# Minibinder variants against a ribosomal subunit interface protein

The target was the ribosomal subunit interface protein from the Parcubacteria group.

Target sequence: MNLQIHNHNFDLTESFQEYLQMRFDSLEKYQEKIIYCKVELSRDQKHQKGEVYTVEAHLGLPNKNTLTVRETHSDARAAVDLVQDKLARQLRKFKDKYTSKARKKNKYFKSLKFWSKKE

Starting binder sequence: QLSDEEIDDITDRIVTNVTDAVVDAIEESGLEQQLSDEEIENIIESAIWTAINIANEIENAAEAAAQQ

All structures, and the scores used to compare binding, were computed predictions rather than laboratory measurements.

## E32D+N42D

E32D+N42D scored about level with the parent sequence (the best design so far) and was not kept. Shortening Glu32 in the binder's loop removed only a marginal contact with target Tyr108. On binder helix 2, Asp42 hydrogen-bonded to target Asn63, as the similarly shaped asparagine had.

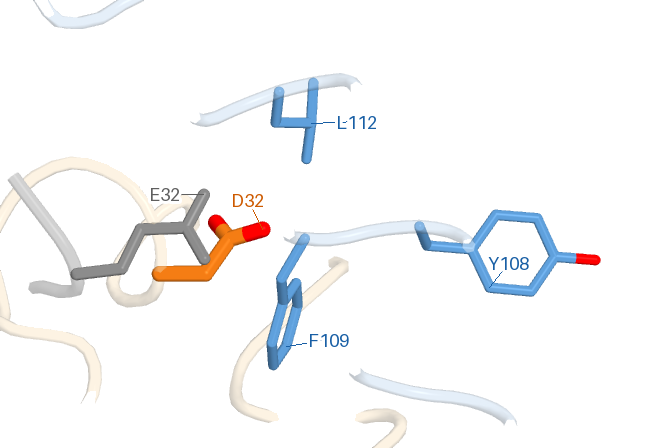
E32D near target Tyr108, Phe109 and Leu112, with the old side chain gray, the new one orange and target residues blue. Throughout, dashed lines are the polar contacts of just the one model drawn; only those that persist from model to model count as bonds in the text.

## N53Q+E57N

N53Q+E57N was inferior by the score. On binder helix 2, Asn53 had hydrogen-bonded to the target's strand backbone at Thr66 and Thr68, whereas the longer glutamine bonded only to Thr68. Binder Asn57 lost a faint contact with target Arg70. A strand backbone has little freedom to adjust, so side-chain length at position 53 may have mattered.

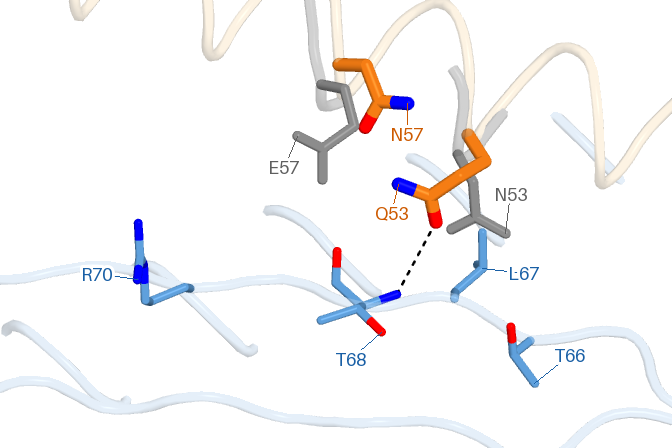
N53Q+E57N beside target Thr66, Thr68 and Arg70.

## D20E+E32P+E45D+N53S

D20E+E32P+E45D+N53S was expected to be a far weaker binder. In the parent sequence, Asp20 formed a salt bridge with target Lys101, Glu45 contacted target Asn63 and Phe94, and Asn53 held the target strand. The variant could not be placed reliably, so its contacts offered no explanation.

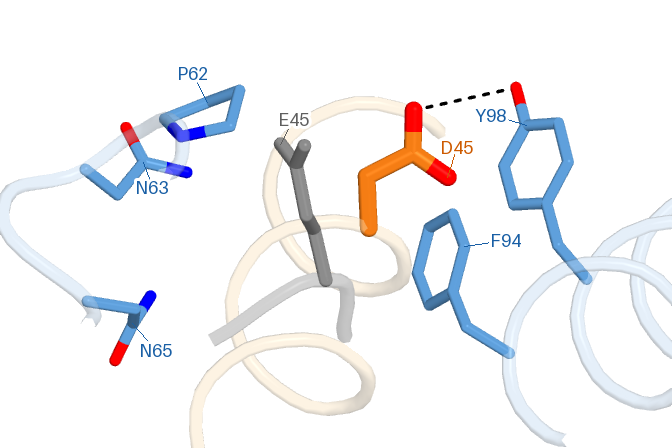
E45D with target Asn63, Phe94 and Tyr98.

## E41K+N42D

The score was essentially unchanged by E41K+N42D, and the parent sequence stayed. Binder position 41 only grazed target Tyr98 with either charge, while binder Asp42 lost the hydrogen bond to target Asn63. This end of helix 2 appeared tolerant.

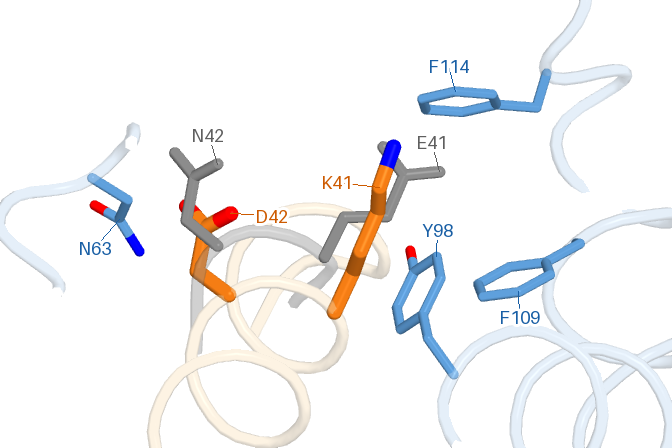
E41K+N42D near target Asn63, Tyr98 and Phe114.

## E27F+W49I

A weaker binder was expected from E27F+W49I. Binder Trp49 had nestled among target Leu61, Asn65, Leu67, Leu91 and Phe94, a largely hydrophobic patch spanning strands and helix. The variant docked differently, with its Phe27 against target Gln31 and Phe94, and its Ile49 loosely near target Tyr108. Isoleucine may have been too small for the original patch, although the new phenylalanine could also have favored the move.

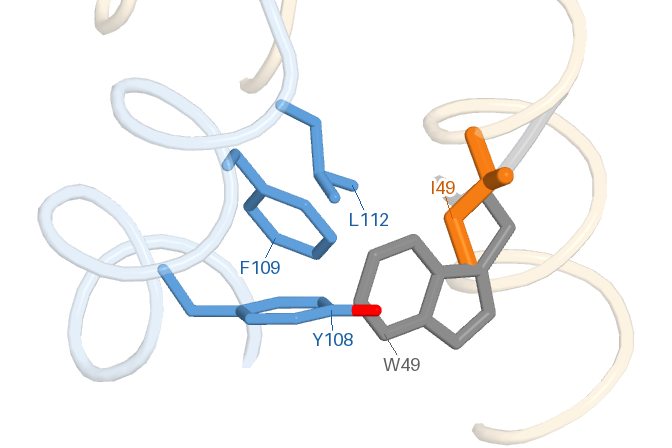
W49I near target Tyr108, Phe109 and Leu112, with the old binder overlaid on the new pose.

## V15F+N53P

By the score, V15F+N53P was greatly inferior, and no dependable complex emerged. Binder Val15, on helix 1, had rested against target Lys97. Proline at binder position 53 could not supply asparagine's hydrogen bonds and probably disturbed helix 2, though its effect was not isolated.

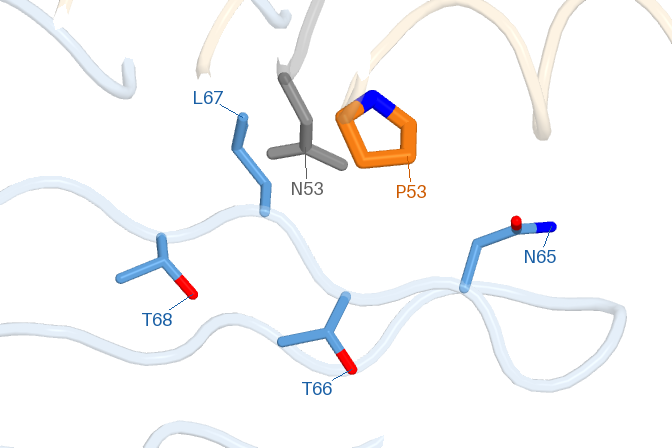
N53P beside target Thr66, Leu67 and Thr68.

## N56T+E57P

N56T+E57P was expected to bind more weakly. Binder Asn56 had hydrogen-bonded to both target Gln90 and the target's Thr68 backbone, but threonine kept only the Gln90 bond. The binder shifted, and its Asn53 also let go of target Thr68. Shorter reach or a proline within the helix could have been responsible.

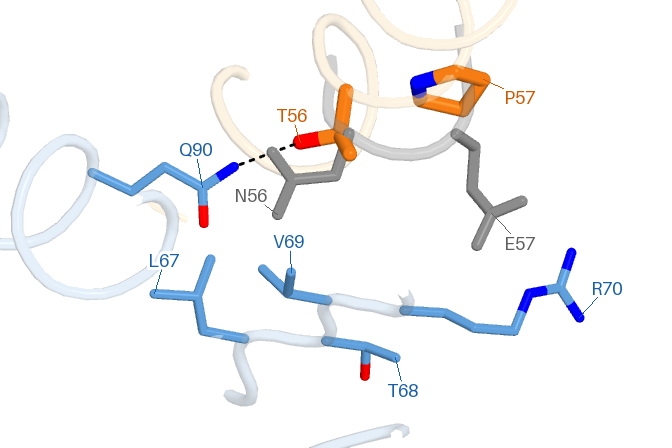
N56T+E57P with target Thr68, Arg70 and Gln90.

## V15L+D37T+I44F+N53D

The variant V15L+D37T+I44F+N53D scored as inferior to the parent sequence. The binder slid: its position 15 moved from target Lys97 to Lys101, and its position 44 from target Tyr98 to Lys105. Binder Asp53 made neither strand hydrogen bond, plausibly because aspartate lacks the amide's hydrogen-bond donor.

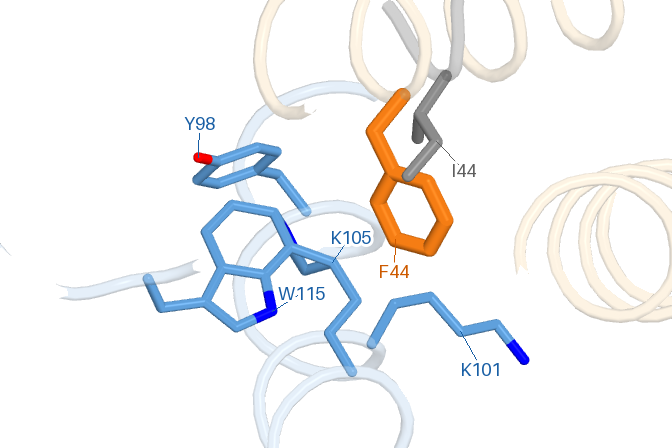
I44F near target Tyr98, Lys101 and Lys105.

## E41K+E45D+S46L+Q67Y

No clear change in binding was expected for E41K+E45D+S46L+Q67Y, which was not retained. The pose shifted, and binder positions 45 and 46 lost their hydrogen bonds to target Asn63 and Asn65, suggesting that these were dispensable. Binder Asp45 still lay against target Phe94, while the new lysine and tyrosine found no lasting partners.

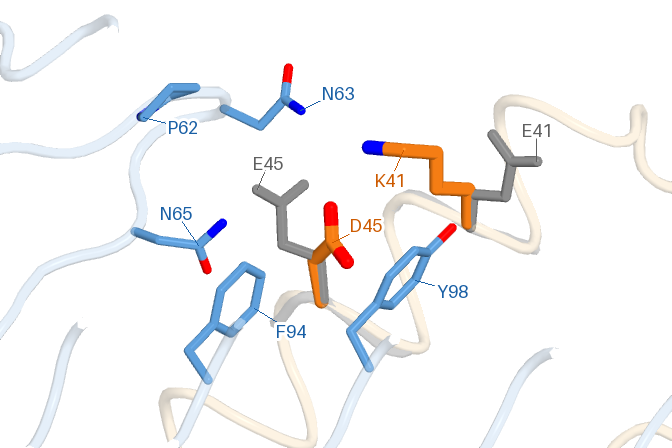
E45D+E41K with target Asn63, Phe94 and Tyr98.

## D12N+N42Q+W49E+E59D

D12N+N42Q+W49E+E59D came out inferior by the score. The binder adopted another pose, with its Glu49 against target Tyr108 and Leu112, and its positions 12 and 59 no longer paired with target Lys93 and Lys86. Burying a charge in the hydrophobic patch would be costly, which may explain the relocation.

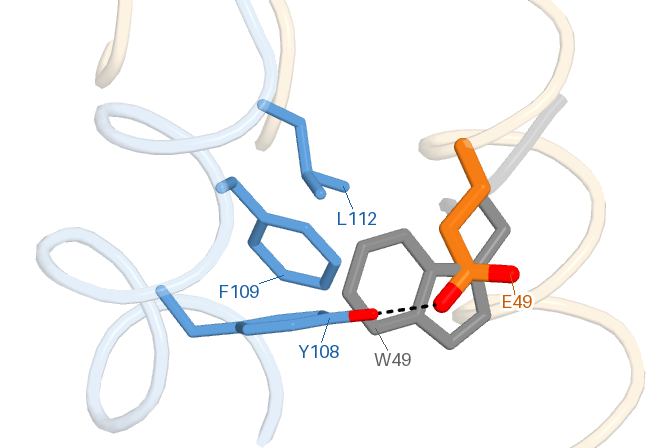
W49E near target Tyr108, Phe109 and Leu112, with the old binder superimposed on the new pose.

## E59D+A64E

E59D+A64E was expected to be a stronger binder and became the parent sequence. On binder helix 2, Glu59 had paired with target Lys86 but sat close to the target's negative Glu71. The shorter aspartate kept the salt bridge without that like-charge contact. Binder Glu64 added a salt bridge to target Arg70, and binder Asp4 gained one to target Arg89. Better charge matching probably helped, though neither replacement could be credited alone.

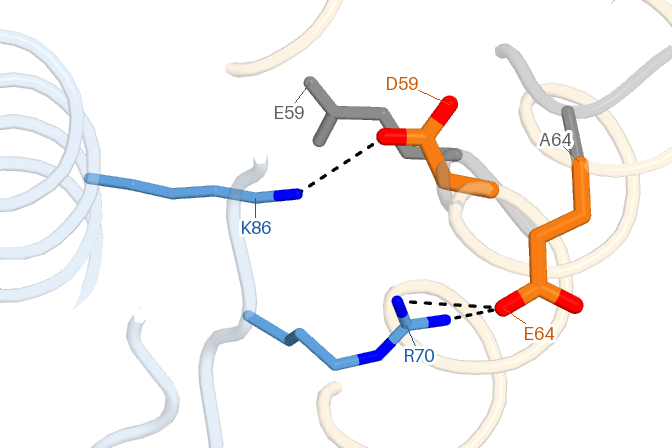
E59D+A64E with target Arg70 and Lys86.

## I26A+Q33D

Against the new parent sequence, I26A+Q33D was inferior by the score. Trimming Ile26 on binder helix 1 removed most of its contact with target Phe109, and Asp33 in the binder's loop lost a hydrogen bond to target Ser116. Either loss may have contributed.

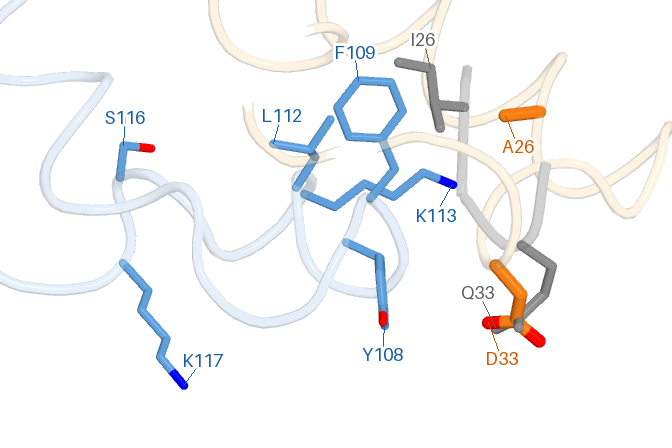
I26A+Q33D near target Phe109 and Ser116.

## D20W+S46H+N56H+N60D

Much weaker binding was expected of D20W+S46H+N56H+N60D. Binder Trp20 traded a salt bridge with target Lys101 for contact with target Leu112 and Trp115. Binder His56 kept its backbone bond but lost hydrogen bonds to target Lys86 and Gln90. These losses apparently outweighed new bonds from binder His46 and Asp60 to target Asn65 and Arg70.

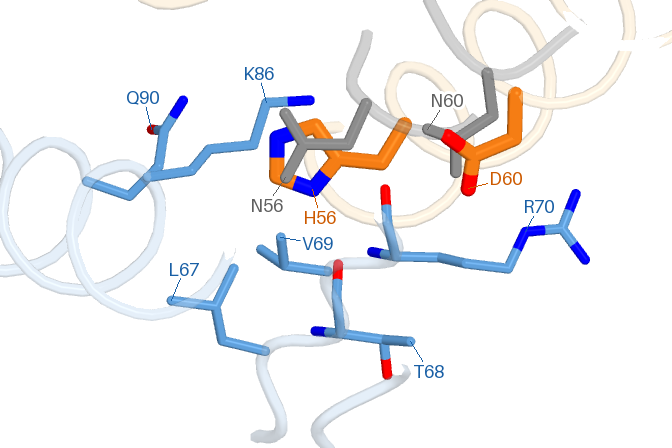
N56H+N60D among target Thr68, Arg70, Lys86 and Gln90.

## E32Y+W49H

E32Y+W49H was far inferior by the score, and its placement was uncertain. Binder Glu32 had been lying against target Phe109. At binder position 49, histidine offered a smaller, more polar ring than tryptophan, probably a poor match for the target's leucines.

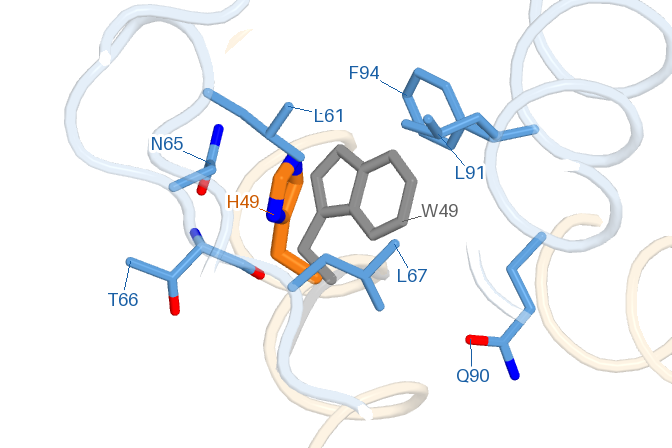
W49H overlaid on the earlier pose, among target Leu61, Leu67, Leu91 and Phe94.

## N42D+E45M

N42D+E45M was expected to be a weaker binder. The local contacts did not explain this: binder Asp42 still bonded to target Asn63, and binder Met45 reached target Tyr98 as well as Phe94. Farther away, helix 1 lost some packing, including that of binder Ile7 against target Lys86.

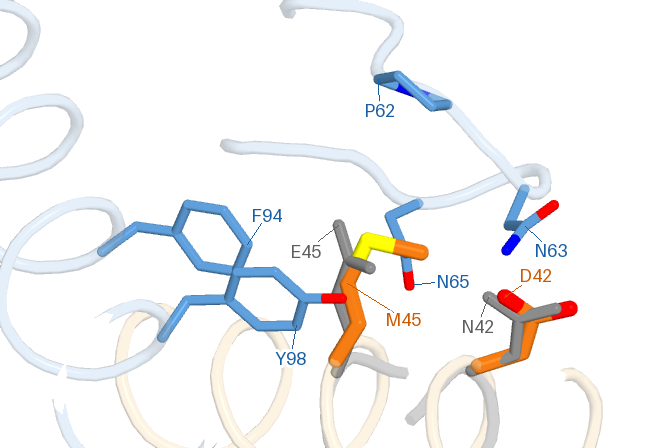
N42D+E45M with target Asn63, Phe94 and Tyr98.

## R13A+V15I

R13A+V15I was superior by the score and was carried forward. Binder position 13 had no persistent target contact before or after. Binder Val15 had touched target Lys97 and Tyr98, whereas the slightly larger isoleucine lay against target Lys93 and Lys97, and binder Thr16 regained a hydrogen bond to the latter. Isoleucine may have better fitted the lysines' nonpolar stems, although removing arginine also reduced positive charge near a basic target surface.

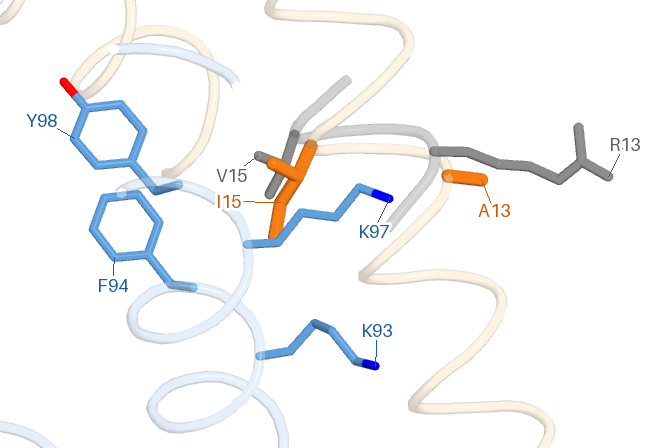
R13A+V15I with target Lys93, Phe94, Lys97 and Tyr98.

## I52F+E57A+E63R+A65R

The score marked I52F+E57A+E63R+A65R as inferior. Binder Phe52 made fuller contact than isoleucine, meeting target Gln90, Lys93 and Phe94. Binder Arg63 turned repulsion from target Glu71 into a salt bridge but approached the target's positive Lys86, which lost its hydrogen bond to binder Asn56. Charge reversal may simply have exchanged one repulsion for another.

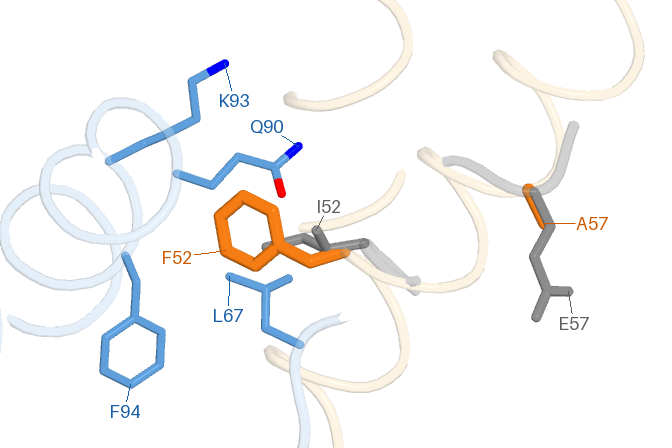
I52F+E57A with target Gln90, Lys93 and Phe94.

## T16D+V23E+E45V+E63Q

Stronger binding was expected for T16D+V23E+E45V+E63Q, which became the parent sequence. Binder Asp16 replaced a hydrogen bond to target Lys97 with a salt bridge, and the binder's neutral Gln63 removed a like-charge contact with target Glu71. Binder Val45 kept contact with target Phe94 and Tyr98 without placing a charge against their rings. Together these seemed to outweigh the packing that binder position 23 lost with target Lys105 and Phe109.

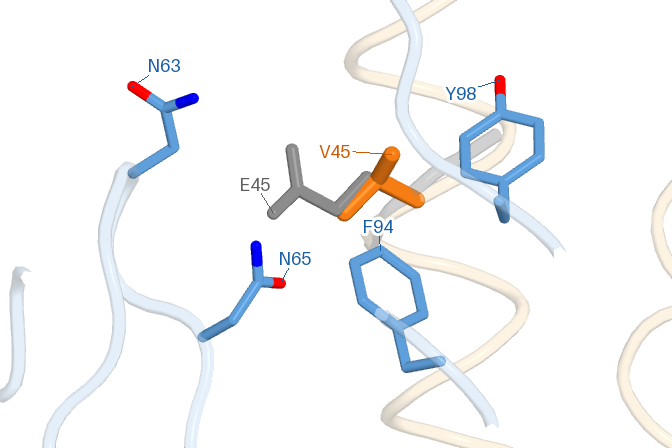
E45V beside target Phe94 and Tyr98.

## I15L+W49M

I15L+W49M was expected to be a much weaker binder. In a shifted pose, binder Met49 still touched target Asn65, Leu67 and Phe94 but no longer reached Leu61 or Leu91. Binder Leu15 kept target Lys97 and lost Lys93 and Phe94. Both replacements were hydrophobic, suggesting that size and shape mattered too.

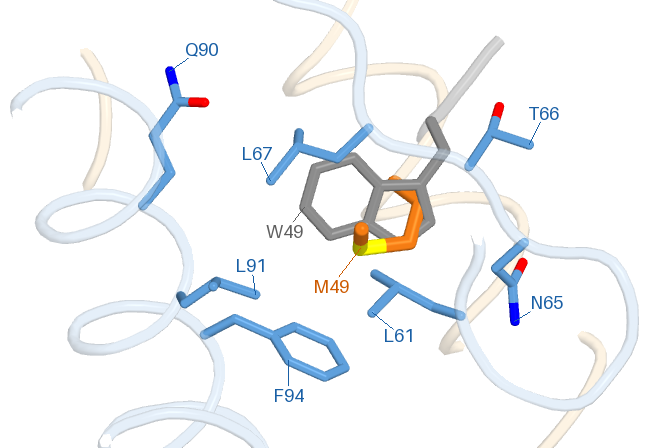
W49M among target Leu61, Leu67, Leu91 and Phe94.

## Final design and what the predictions favored

The best design carried R13A+V15I+T16D+V23E+E45V+E59D+E63Q+A64E. It was far superior to the start by the score, and its interface was predicted with confidence.

Final binder sequence: QLSDEEIDDITDAIIDNVTDAVEDAIEESGLEQQLSDEEIENIIVSAIWTAINIANEIDNAAQEAAQQ

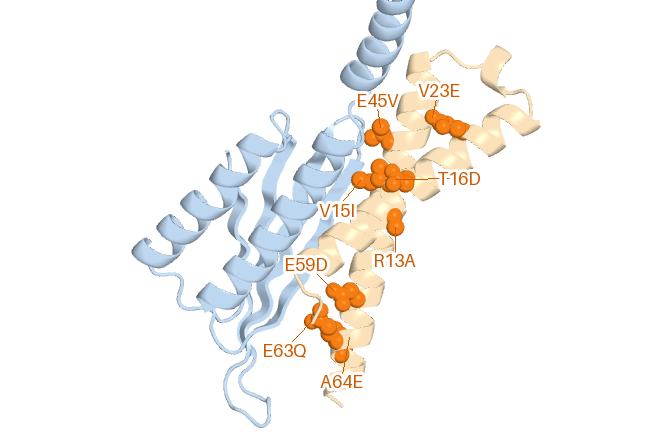
The final complex, with the target pale blue, the binder pale orange and side chains that differ from the start as orange spheres.

The predictions favored tryptophan at binder position 49, spanning target Leu61, Leu67, Leu91 and Phe94, with the binder's smaller hydrophobic Ile15, Val45 and Ile48 also gathered around that phenylalanine. They favored asparagines at binder positions 53 and 56, bonded to the target's strand backbone. Every variant that replaced binder Trp49, Asn53 or Asn56 scored lower, although each carried other replacements too.

Around this core, the favored binder set acidic residues against basic ones: its Asp4 and Asp8 met target Arg89, and its Asp12, Asp16 and Asp59 met target Lys93, Lys97 and Lys86, respectively. In the final complex, target Arg70 paired with binder Glu57 rather than Glu64. Near the target's opposite charges at Glu71 and Lys86, the predictions favored a short acid at binder position 59 and a neutral amide at 63. They argued against smaller or charged residues at 49, prolines within helix 2, and bulk gained at the expense of the hydrogen bonds of binder Asn56.